Q: The target is a head-tail connector protein from Bacteroidales: MAAYTNLGQFQKHLEIDYLETGDEAYLQLLLDASESRIEKEINQPFTEFVDADGKLDPSLVAAILIFGGTLYANREAVAYADVKPVPFTLKFLIQPYIKYT

The starting antibody Fv, numbered sequentially along each chain, is: VH: EVQLQESGPSLVKPSQTLSLTCSVTGDSRTSGWWSWIRKFPGNKLEYMGYITYDGDTYYHPSLKSRISITRDTSKNQHYLQLSSVTTEDTATYYCANFHGDYWGEGTLVTVSA VL: DIVLTQSPATLSVTPGDSVSLSCRASQSVDILFHWYQQKSHESPRLLIKYITFRMSGIPSRFSGSGSGTDFTLSINSVETEDFGMYFCQQVYTLPFTFGGGTKLEIK

Folding the sequences together gives this model.
């Protein structure tokens, strides 16, 4: 479940003025999948990067929205989020947050 | 919170090497990626480059032959060296974290005979 | 390199006025776009990240908007502490670049 991003942010990012109900459900699933994937990429929980109000670090939010946007651009199946390569520009956003073991 | 402070000489002669230190204190929640930025007279800002937590660097193409960014993790410091300076390198030099959340106070370096 | 063009170069206002500062990019920078404030003798201060994310401690009178290539920083009811320089920055591609700045000054 996407806990740190919302559909309104994603819709604005995608520049969509109007959503039909079926499209809304699909965008929510993409956002959930993107959030999960970015958290896996940094190899630590997002809770390490929330402020006192519970809001996630803006750089991680940006990464979630951008990755979700790449899935949306091709109307990809939600499961593809787990195997899709992370674009190079997205790696700049998340590299400082990665926990290396 | 992270705090950054630049230090080094404020006057450098042409053809010499400008050397600055950025000292980092406080608790960082991210892997240390650090940037150097300079501001010229006339308010032009230039992103000079970065160094990553494991020592990889990026340098602005116009500076590539003259710039070196290094680090000493045991001291929580990173360093800027700019060789063969001219008066056109006169600027206020800042260190910052990669995403720009934290900046040092800046140090004015004047290149003059 | 991506060129950011800020306008106007100088904006003279009376405290209490509401203003908008413009920044245009030579190509799309997605949401990878920031606004900084710099007062005299201070370092740059990050105001707004990724077009719209106001940083902690930044007054609510500051807001950002725009998309792609056209971006706006809005200040509702300018206060005396707001005078100074404002810079935009793109972080979409290296080298990261800044705009030339807008000076906000008292009329």
């Amino acid at each position: 479940m996407a806990a740190y991003t919302n559909l309104g942010q994603f819709q604005k990012h995608l520049e969509i003025d109007y959503l039909e109900t079926g499209d809304e459900a699909y965008l929510q699933l993409l956002l959930d999948a993107s959030e999960s994937r970015i958290e896996k990429e940094i190899n630590q929980p997002f809770t390490e990067f929330v402020d006192a109000d519970g809001k996630l670090d803006p750089s991680l939010v940006a990464a979630i929205l951008i990755f979700g946007g790449t899935l949306y651009a091709n109307r990809e199946a939600v499961a593809y989020a787990d195997v899709k390569p992370v674009p190079f520009t997205l790696k700049f956003l998340i590299q400082p947050y990665i926990k290396y073991t | 919170e992270v705090q950054l402070q630049e230090s080094g000489p404020s006057l450098v002669k042409p053809s010499q090497t400008l050397s600055l230190t950025c000292s980092v204190t406080g608790d960082s929640r991210t892997s240390g990626w650090w940037s150097w930025i300079r501001k010229f007279p006339g308010n032009k800002l230039e992103y000079m480059g970065y160094i990553t937590y494991d020592g990889d660097t990026y340098y602005h193409p116009s500076l590539k032959s003259r710039i070196s960014i290094t680090r000493d993790t045991s001291k929580n410091q990173h360093y800027l060296q700019l060789s063969s300076v001219t008066t056109e390198d006169t600027a206020t030099y800042y260190c910052a974290n990669f995403h720009g959340d934290y900046w040092g106070e800046g140090t004015l370096v004047t290149v003059s005979a | 390199d991506i060129v950011l063009t800020q306008s106007p170069a100088t904006l003279s206002v009376t405290p209490g006025d509401s203003v908008s500062l413009s920044c245009r990019a030579s190509q799309s920078v997605d949401i990878l776009f920031h606004w900084y404030q710099q007062k005299s003798h201070e370092s740059p201060r990050l105001l707004i990240k990724y077009i719209t994310f106001r940083m902690s401690g930044i007054p609510s009178r500051f807001s950002g908007s725009g998309s792609g290539t056209d971006f706006t920083l809005s200040i509702n009811s300018v206060e005396t502490e707001d005078f100074g320089m404002y810079f935009c920055q793109q972080v979409y591609t290296l080298p990261f670049t800044f705009g030339g700045g807008t000076k906000l000054e008292i009329k």

A: Every structure and binding outcome discussed here is a computational prediction, not a measurement.

Q: With H: and L: marking the binder's heavy and light chains, does the H:S31F variant hold the target more tightly?

A: Seemingly not; its predicted grip loosens. In CDR-H1, H:Ser31 rests on target Pro96 and hydrogen-bonds to the backbone there and at Ile98. The candidate has no reliable pose, but phenylalanine lacks the hydroxyl and is probably too bulky.

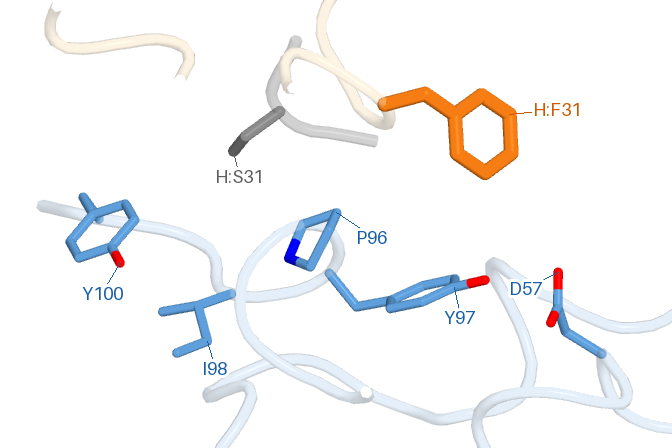
H:S31F overlaid on the earlier pose near target Pro96 and Ile98, with the old side chain gray, the new one orange and target residues blue. In every panel, a dashed line is a polar contact in that particular model; only those that persist from model to model count as bonds in the text.

Q: How does binding shift, if at all, with H:R29V?

A: It shifts sharply downward in the prediction. H:Arg29, also in CDR-H1, hydrogen-bonds to the backbone of target Glu48 and Val50 and leans on Phe49. Valine is short and nonpolar, which may explain why no clear binding mode emerges.

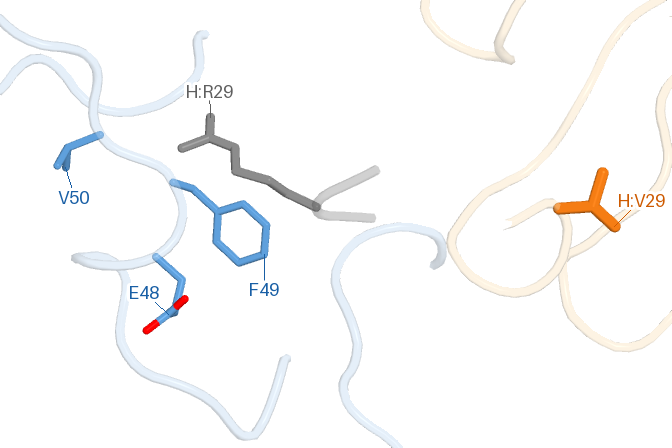
H:R29V overlaid on the earlier pose beside target Glu48, Phe49 and Val50.

Q: Could H:Y53I/L:Y50W weaken the interaction?

A: Yes, it is predicted to weaken it greatly. H:Tyr53 in CDR-H2 touches target Tyr100, while L:Tyr50 in CDR-L2 nestles among target Pro58, Ser59, Ala62 and Leu93, hydrogen-bonding to Ser59. Isoleucine gives up a ring, and tryptophan trades the hydroxyl for bulk. The pose becomes uncertain, and either replacement could be responsible.

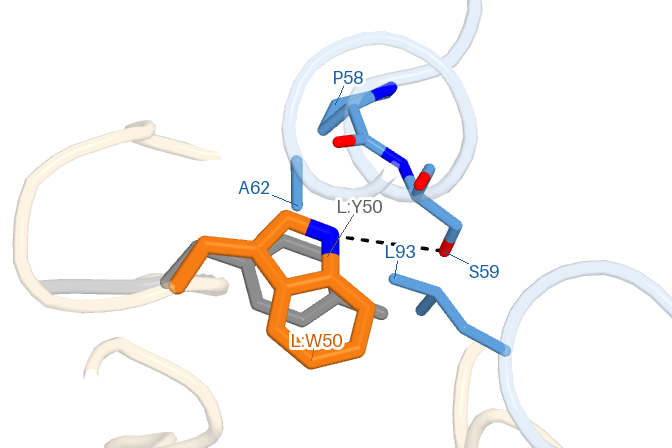
L:Y50W among target Pro58, Ser59, Ala62 and Leu93.

Q: Does L:D30R/L:K49Y do anything to binding at all?

A: Yes, computed binding is much weaker. L:Asp30 in CDR-L1 only grazes target His13 and Ile66, while framework residue L:Lys49 meets target Pro58 and hydrogen-bonds to Ser59. Reversing a charge or swapping flexible lysine for a ring might hurt, but no dependable structure shows which.

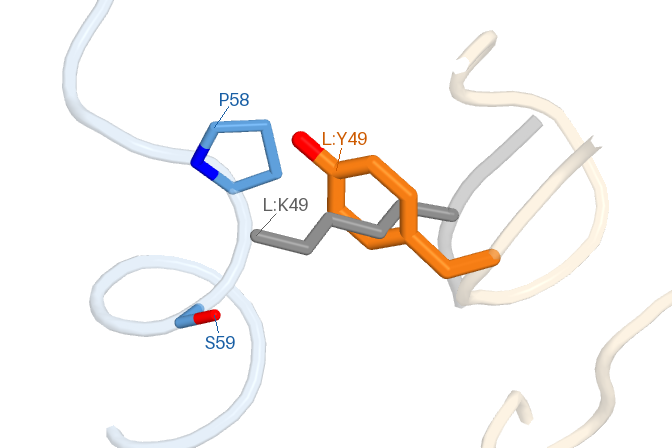
L:K49Y beside target Pro58 and Ser59.

Q: True or false: with H:W33D, the binder no longer binds as well as the reference, still the starting design.

A: False; it is predicted to bind better, and becomes the reference. H:Trp33 in CDR-H1 lies against target Gln95 and Pro96, whereas aspartate hydrogen-bonds to Gln95. H:Phe98 and H:His99 now reach target Pro96 and H:Tyr50 reaches Phe92, though some packing on target Pro58, Ser59 and Val61 disappears. A smaller, polar residue may let neighboring loops settle against the helix.

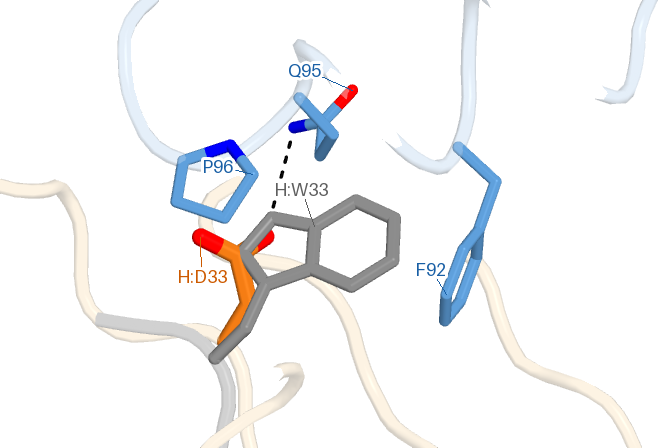
H:W33D with target Phe92, Gln95 and Pro96.

Q: Does the H:Y50H/L:I31V variant hold on more tightly?

A: Seemingly not; its modelled grip loosens greatly. H:Tyr50 in CDR-H2 contacts target Phe92, and L:Ile31 in CDR-L1 fits against target His13, Ala62 and Ile66. Both replacements shrink the side chain and plausibly thin that packing, but the candidate cannot be placed reliably and their effects are inseparable.

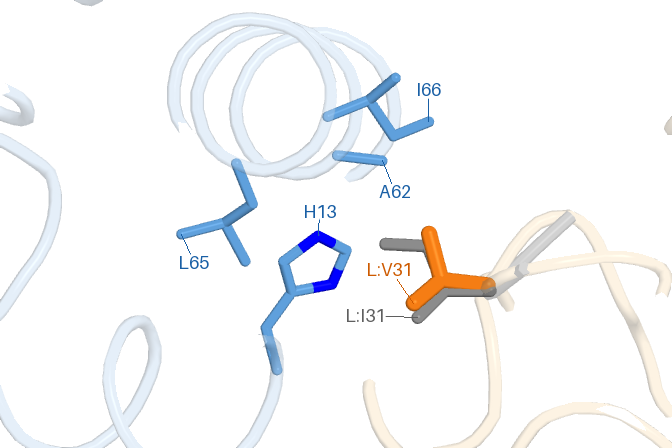
L:I31V near target His13, Ala62 and Ile66.

Q: Can you tell me how binding shifts with L:F96W?

A: It is predicted to shift downward. L:Phe96 in CDR-L3 sits against target Phe92, but tryptophan keeps no consistent contact, and the hydrogen bond from H:Asp33 to target Gln95 also goes. The larger ring may disturb the surrounding fit.

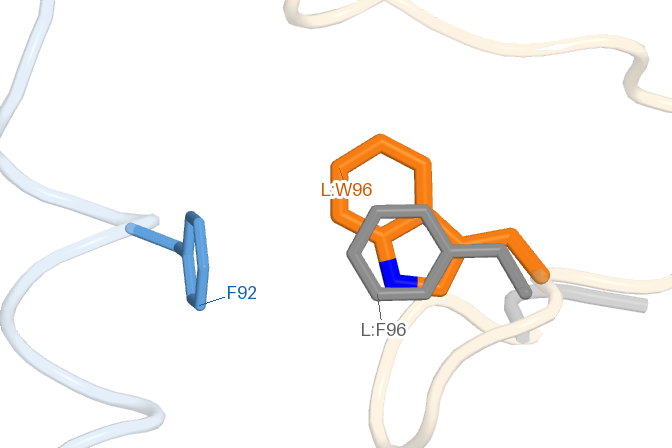
L:F96W beside target Phe92.

Q: Could L:L32T weaken the interaction?

A: Yes, weaker binding is expected. L:Leu32 in CDR-L1 bridges target Ile66 and Leu93, while threonine reaches only Leu93. A shorter, more polar side chain seems less suited to this hydrophobic patch.

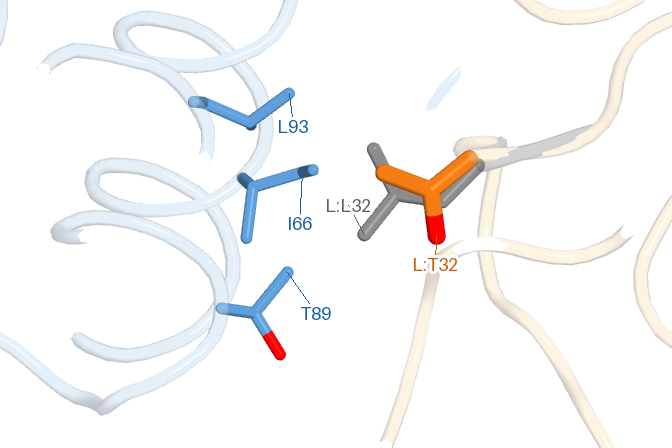
L:L32T with target Ile66, Thr89 and Leu93.

Q: Does L:L32K/L:F53Y do anything to binding?

A: Yes, predicted binding falls steeply, leaving no convincing pose. Lysine brings a charge to where L:Leu32 meets target Ile66 and Leu93, which is probably costly. L:Phe53 in CDR-L2, lying on target Pro58, gains a hydroxyl. This candidate alone cannot separate the two.

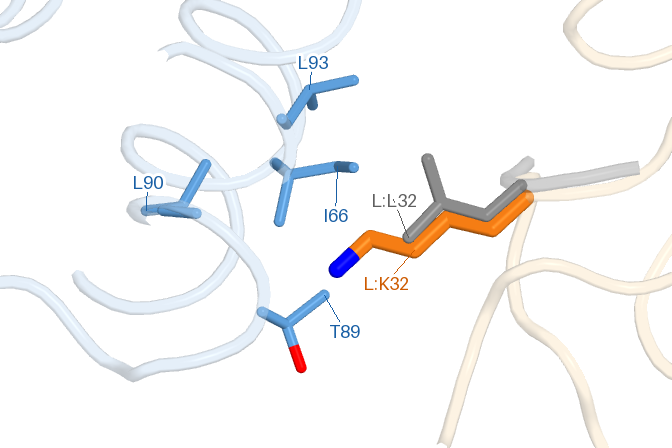
L:L32K overlaid on the earlier pose near target Ile66 and Leu93.

Q: True or false: with L:F53Y alone, the binder no longer binds as well as the reference.

A: False; computed binding improves, and the replacement joins H:W33D in the reference. Tyrosine rests on target Pro58 just as phenylalanine does, so the contacts don't explain the gain. The result points to lysine as the previous candidate's likely problem.

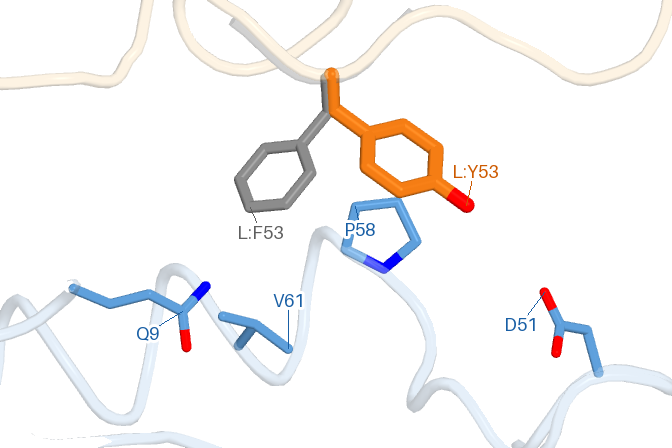
L:F53Y with target Gln9, Asp51, Pro58 and Val61.

Q: Does the H:S31L/L:Y53R variant grip the target more tightly?

A: Seemingly not; its predicted hold is far looser. In the reference, H:Ser31 hydrogen-bonds to the backbone of target Gln95 and Pro96, and L:Tyr53 covers target Pro58. Leucine's side chain cannot hydrogen-bond, and arginine puts a charge in place of a ring. Either could matter, and the new pose is unresolved.

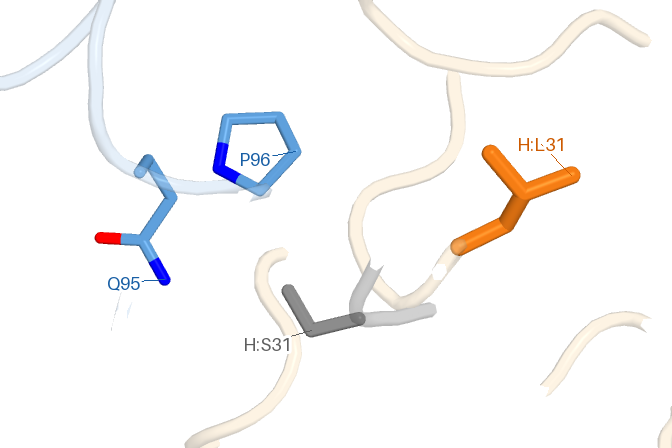
H:S31L overlaid on the earlier pose beside target Gln95 and Pro96.

Q: How does binding shift, if at all, with L:F96S?

A: Downward, according to the prediction. Serine loses the steady contact L:Phe96 has with target Phe92, and L:Lys49 loses its hydrogen bond to target Ser59. Since tryptophan also falls short, this spot seems to prefer something of phenylalanine's size.

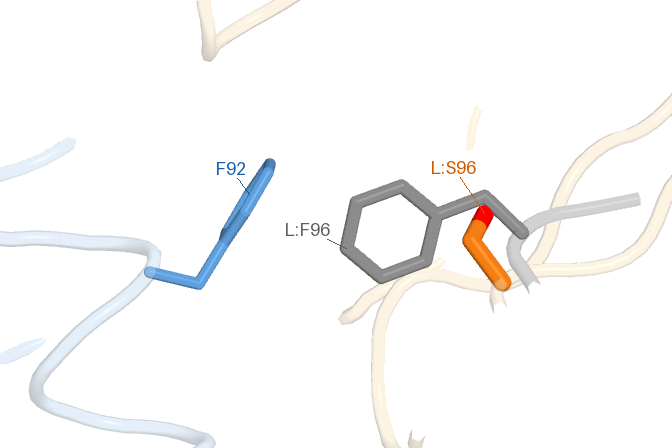
L:F96S beside target Phe92.

Q: Could H:F98M/L:L94I weaken the interaction?

A: Unlikely; it is predicted to strengthen it, and both replacements enter the reference. H:Met98 in CDR-H3 keeps the contacts with target Phe92, Gln95 and Pro96, and L:Ile94 in CDR-L3 stays on target Phe88. H:His99 moves its hydrogen bond from the target backbone at Leu93 to Phe92 and leaves Tyr97, while L:Val91 gains contact with target Phe92. The reshaped hydrophobic side chains may allow a closer fit, though neither can be credited alone.

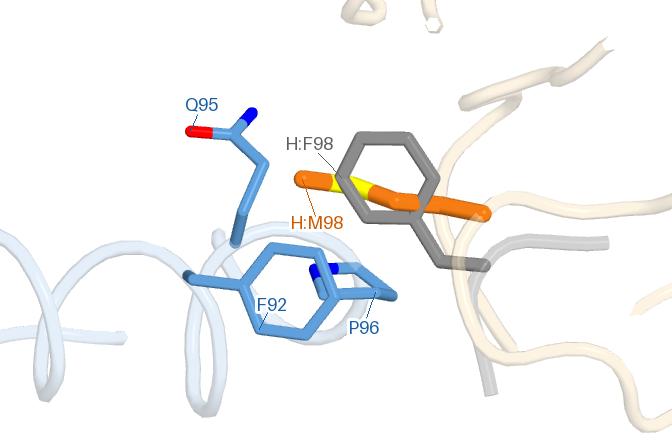
H:F98M against target Phe92, Gln95 and Pro96.

Q: Does L:Y50K do anything to binding at all?

A: Yes, it greatly weakens modelled binding, and no trustworthy pose remains. Lysine presumably cannot reproduce the broad face that L:Tyr50 lays on target Pro58, Ser59, Ala62 and Leu93 while hydrogen-bonding to Ser59.

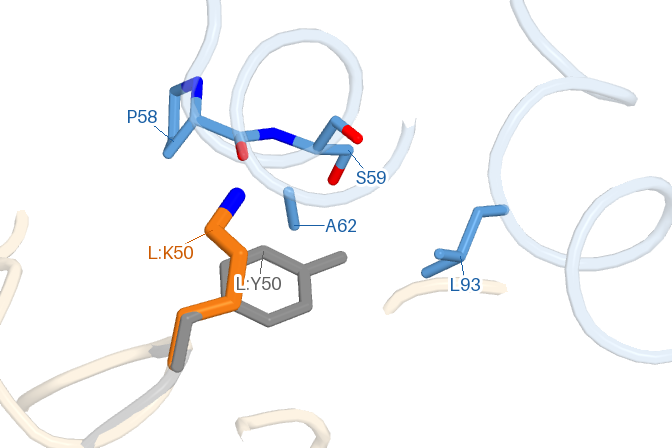
L:Y50K overlaid on the earlier pose among target Pro58, Ser59, Ala62 and Leu93.

Q: True or false: with H:S31N/L:D30E, the binder no longer binds as well as the reference.

A: False; predicted binding is about the same, so the reference stays. H:Asn31 keeps serine's bonds to the target backbone at Gln95 and Pro96, adding a bond at Ile98 and packing against Pro96. L:Glu30 trades aspartate's hydrogen bond to target His13 for contact with Ile66. Gains and losses may cancel.

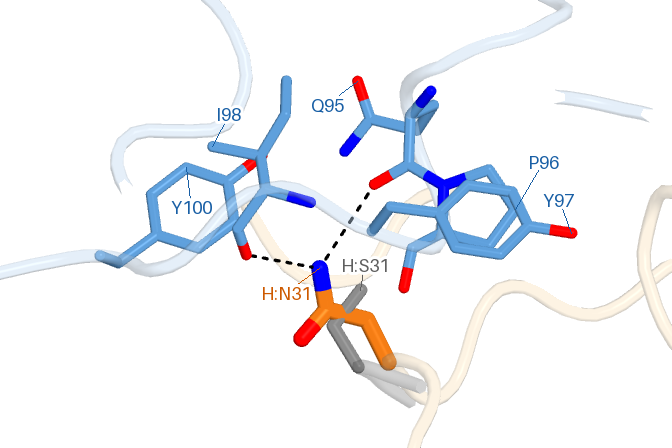
H:S31N near target Gln95, Pro96 and Ile98.

Q: Which design comes out best overall?

A: The one carrying H:W33D/H:F98M/L:F53Y/L:L94I, which has a confidently modelled interface and is predicted to bind far better than the start: VH: EVQLQESGPSLVKPSQTLSLTCSVTGDSRTSGDWSWIRKFPGNKLEYMGYITYDGDTYYHPSLKSRISITRDTSKNQHYLQLSSVTTEDTATYYCANMHGDYWGEGTLVTVSA VL: DIVLTQSPATLSVTPGDSVSLSCRASQSVDILFHWYQQKSHESPRLLIKYITYRMSGIPSRFSGSGSGTDFTLSINSVETEDFGMYFCQQVYTIPFTFGGGTKLEIK

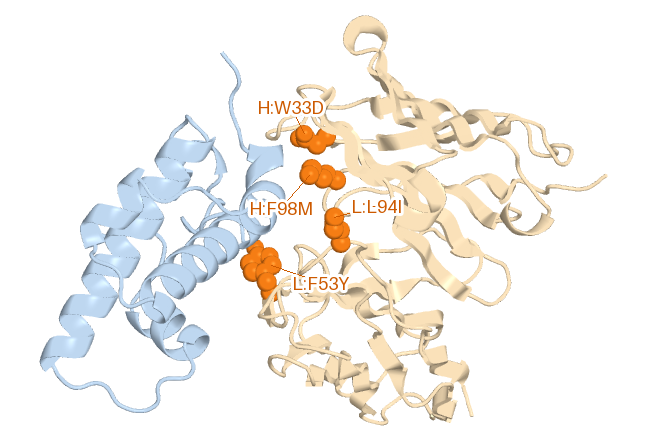
The final complex, with the target pale blue, the binder pale orange and side chains that differ from the start as orange spheres.

Q: What does this target want from a binder?

A: The predictions favor fitted hydrophobic packing on its helices. H:Tyr50, H:Met98, H:His99, L:Val91 and L:Phe96 surround target Phe92, with L:Ile94 on Phe88. Aliphatic L:Ile31 and L:Leu32 cover target Ile66, and aromatic L:Tyr50 and L:Tyr53 cover Pro58.

They also favor small polar residues at H:31 and H:33 for hydrogen bonding around target Gln95, and keeping L:Lys49 and L:Tyr50 bonded to target Ser59. H:Arg29 is preferable to valine, although its starting contacts are absent from the final interface.

They argue against bulky hydrophobic residues at H:31, polar or charged ones at L:32, lysine at L:50, and a larger ring or a small polar side chain at L:96.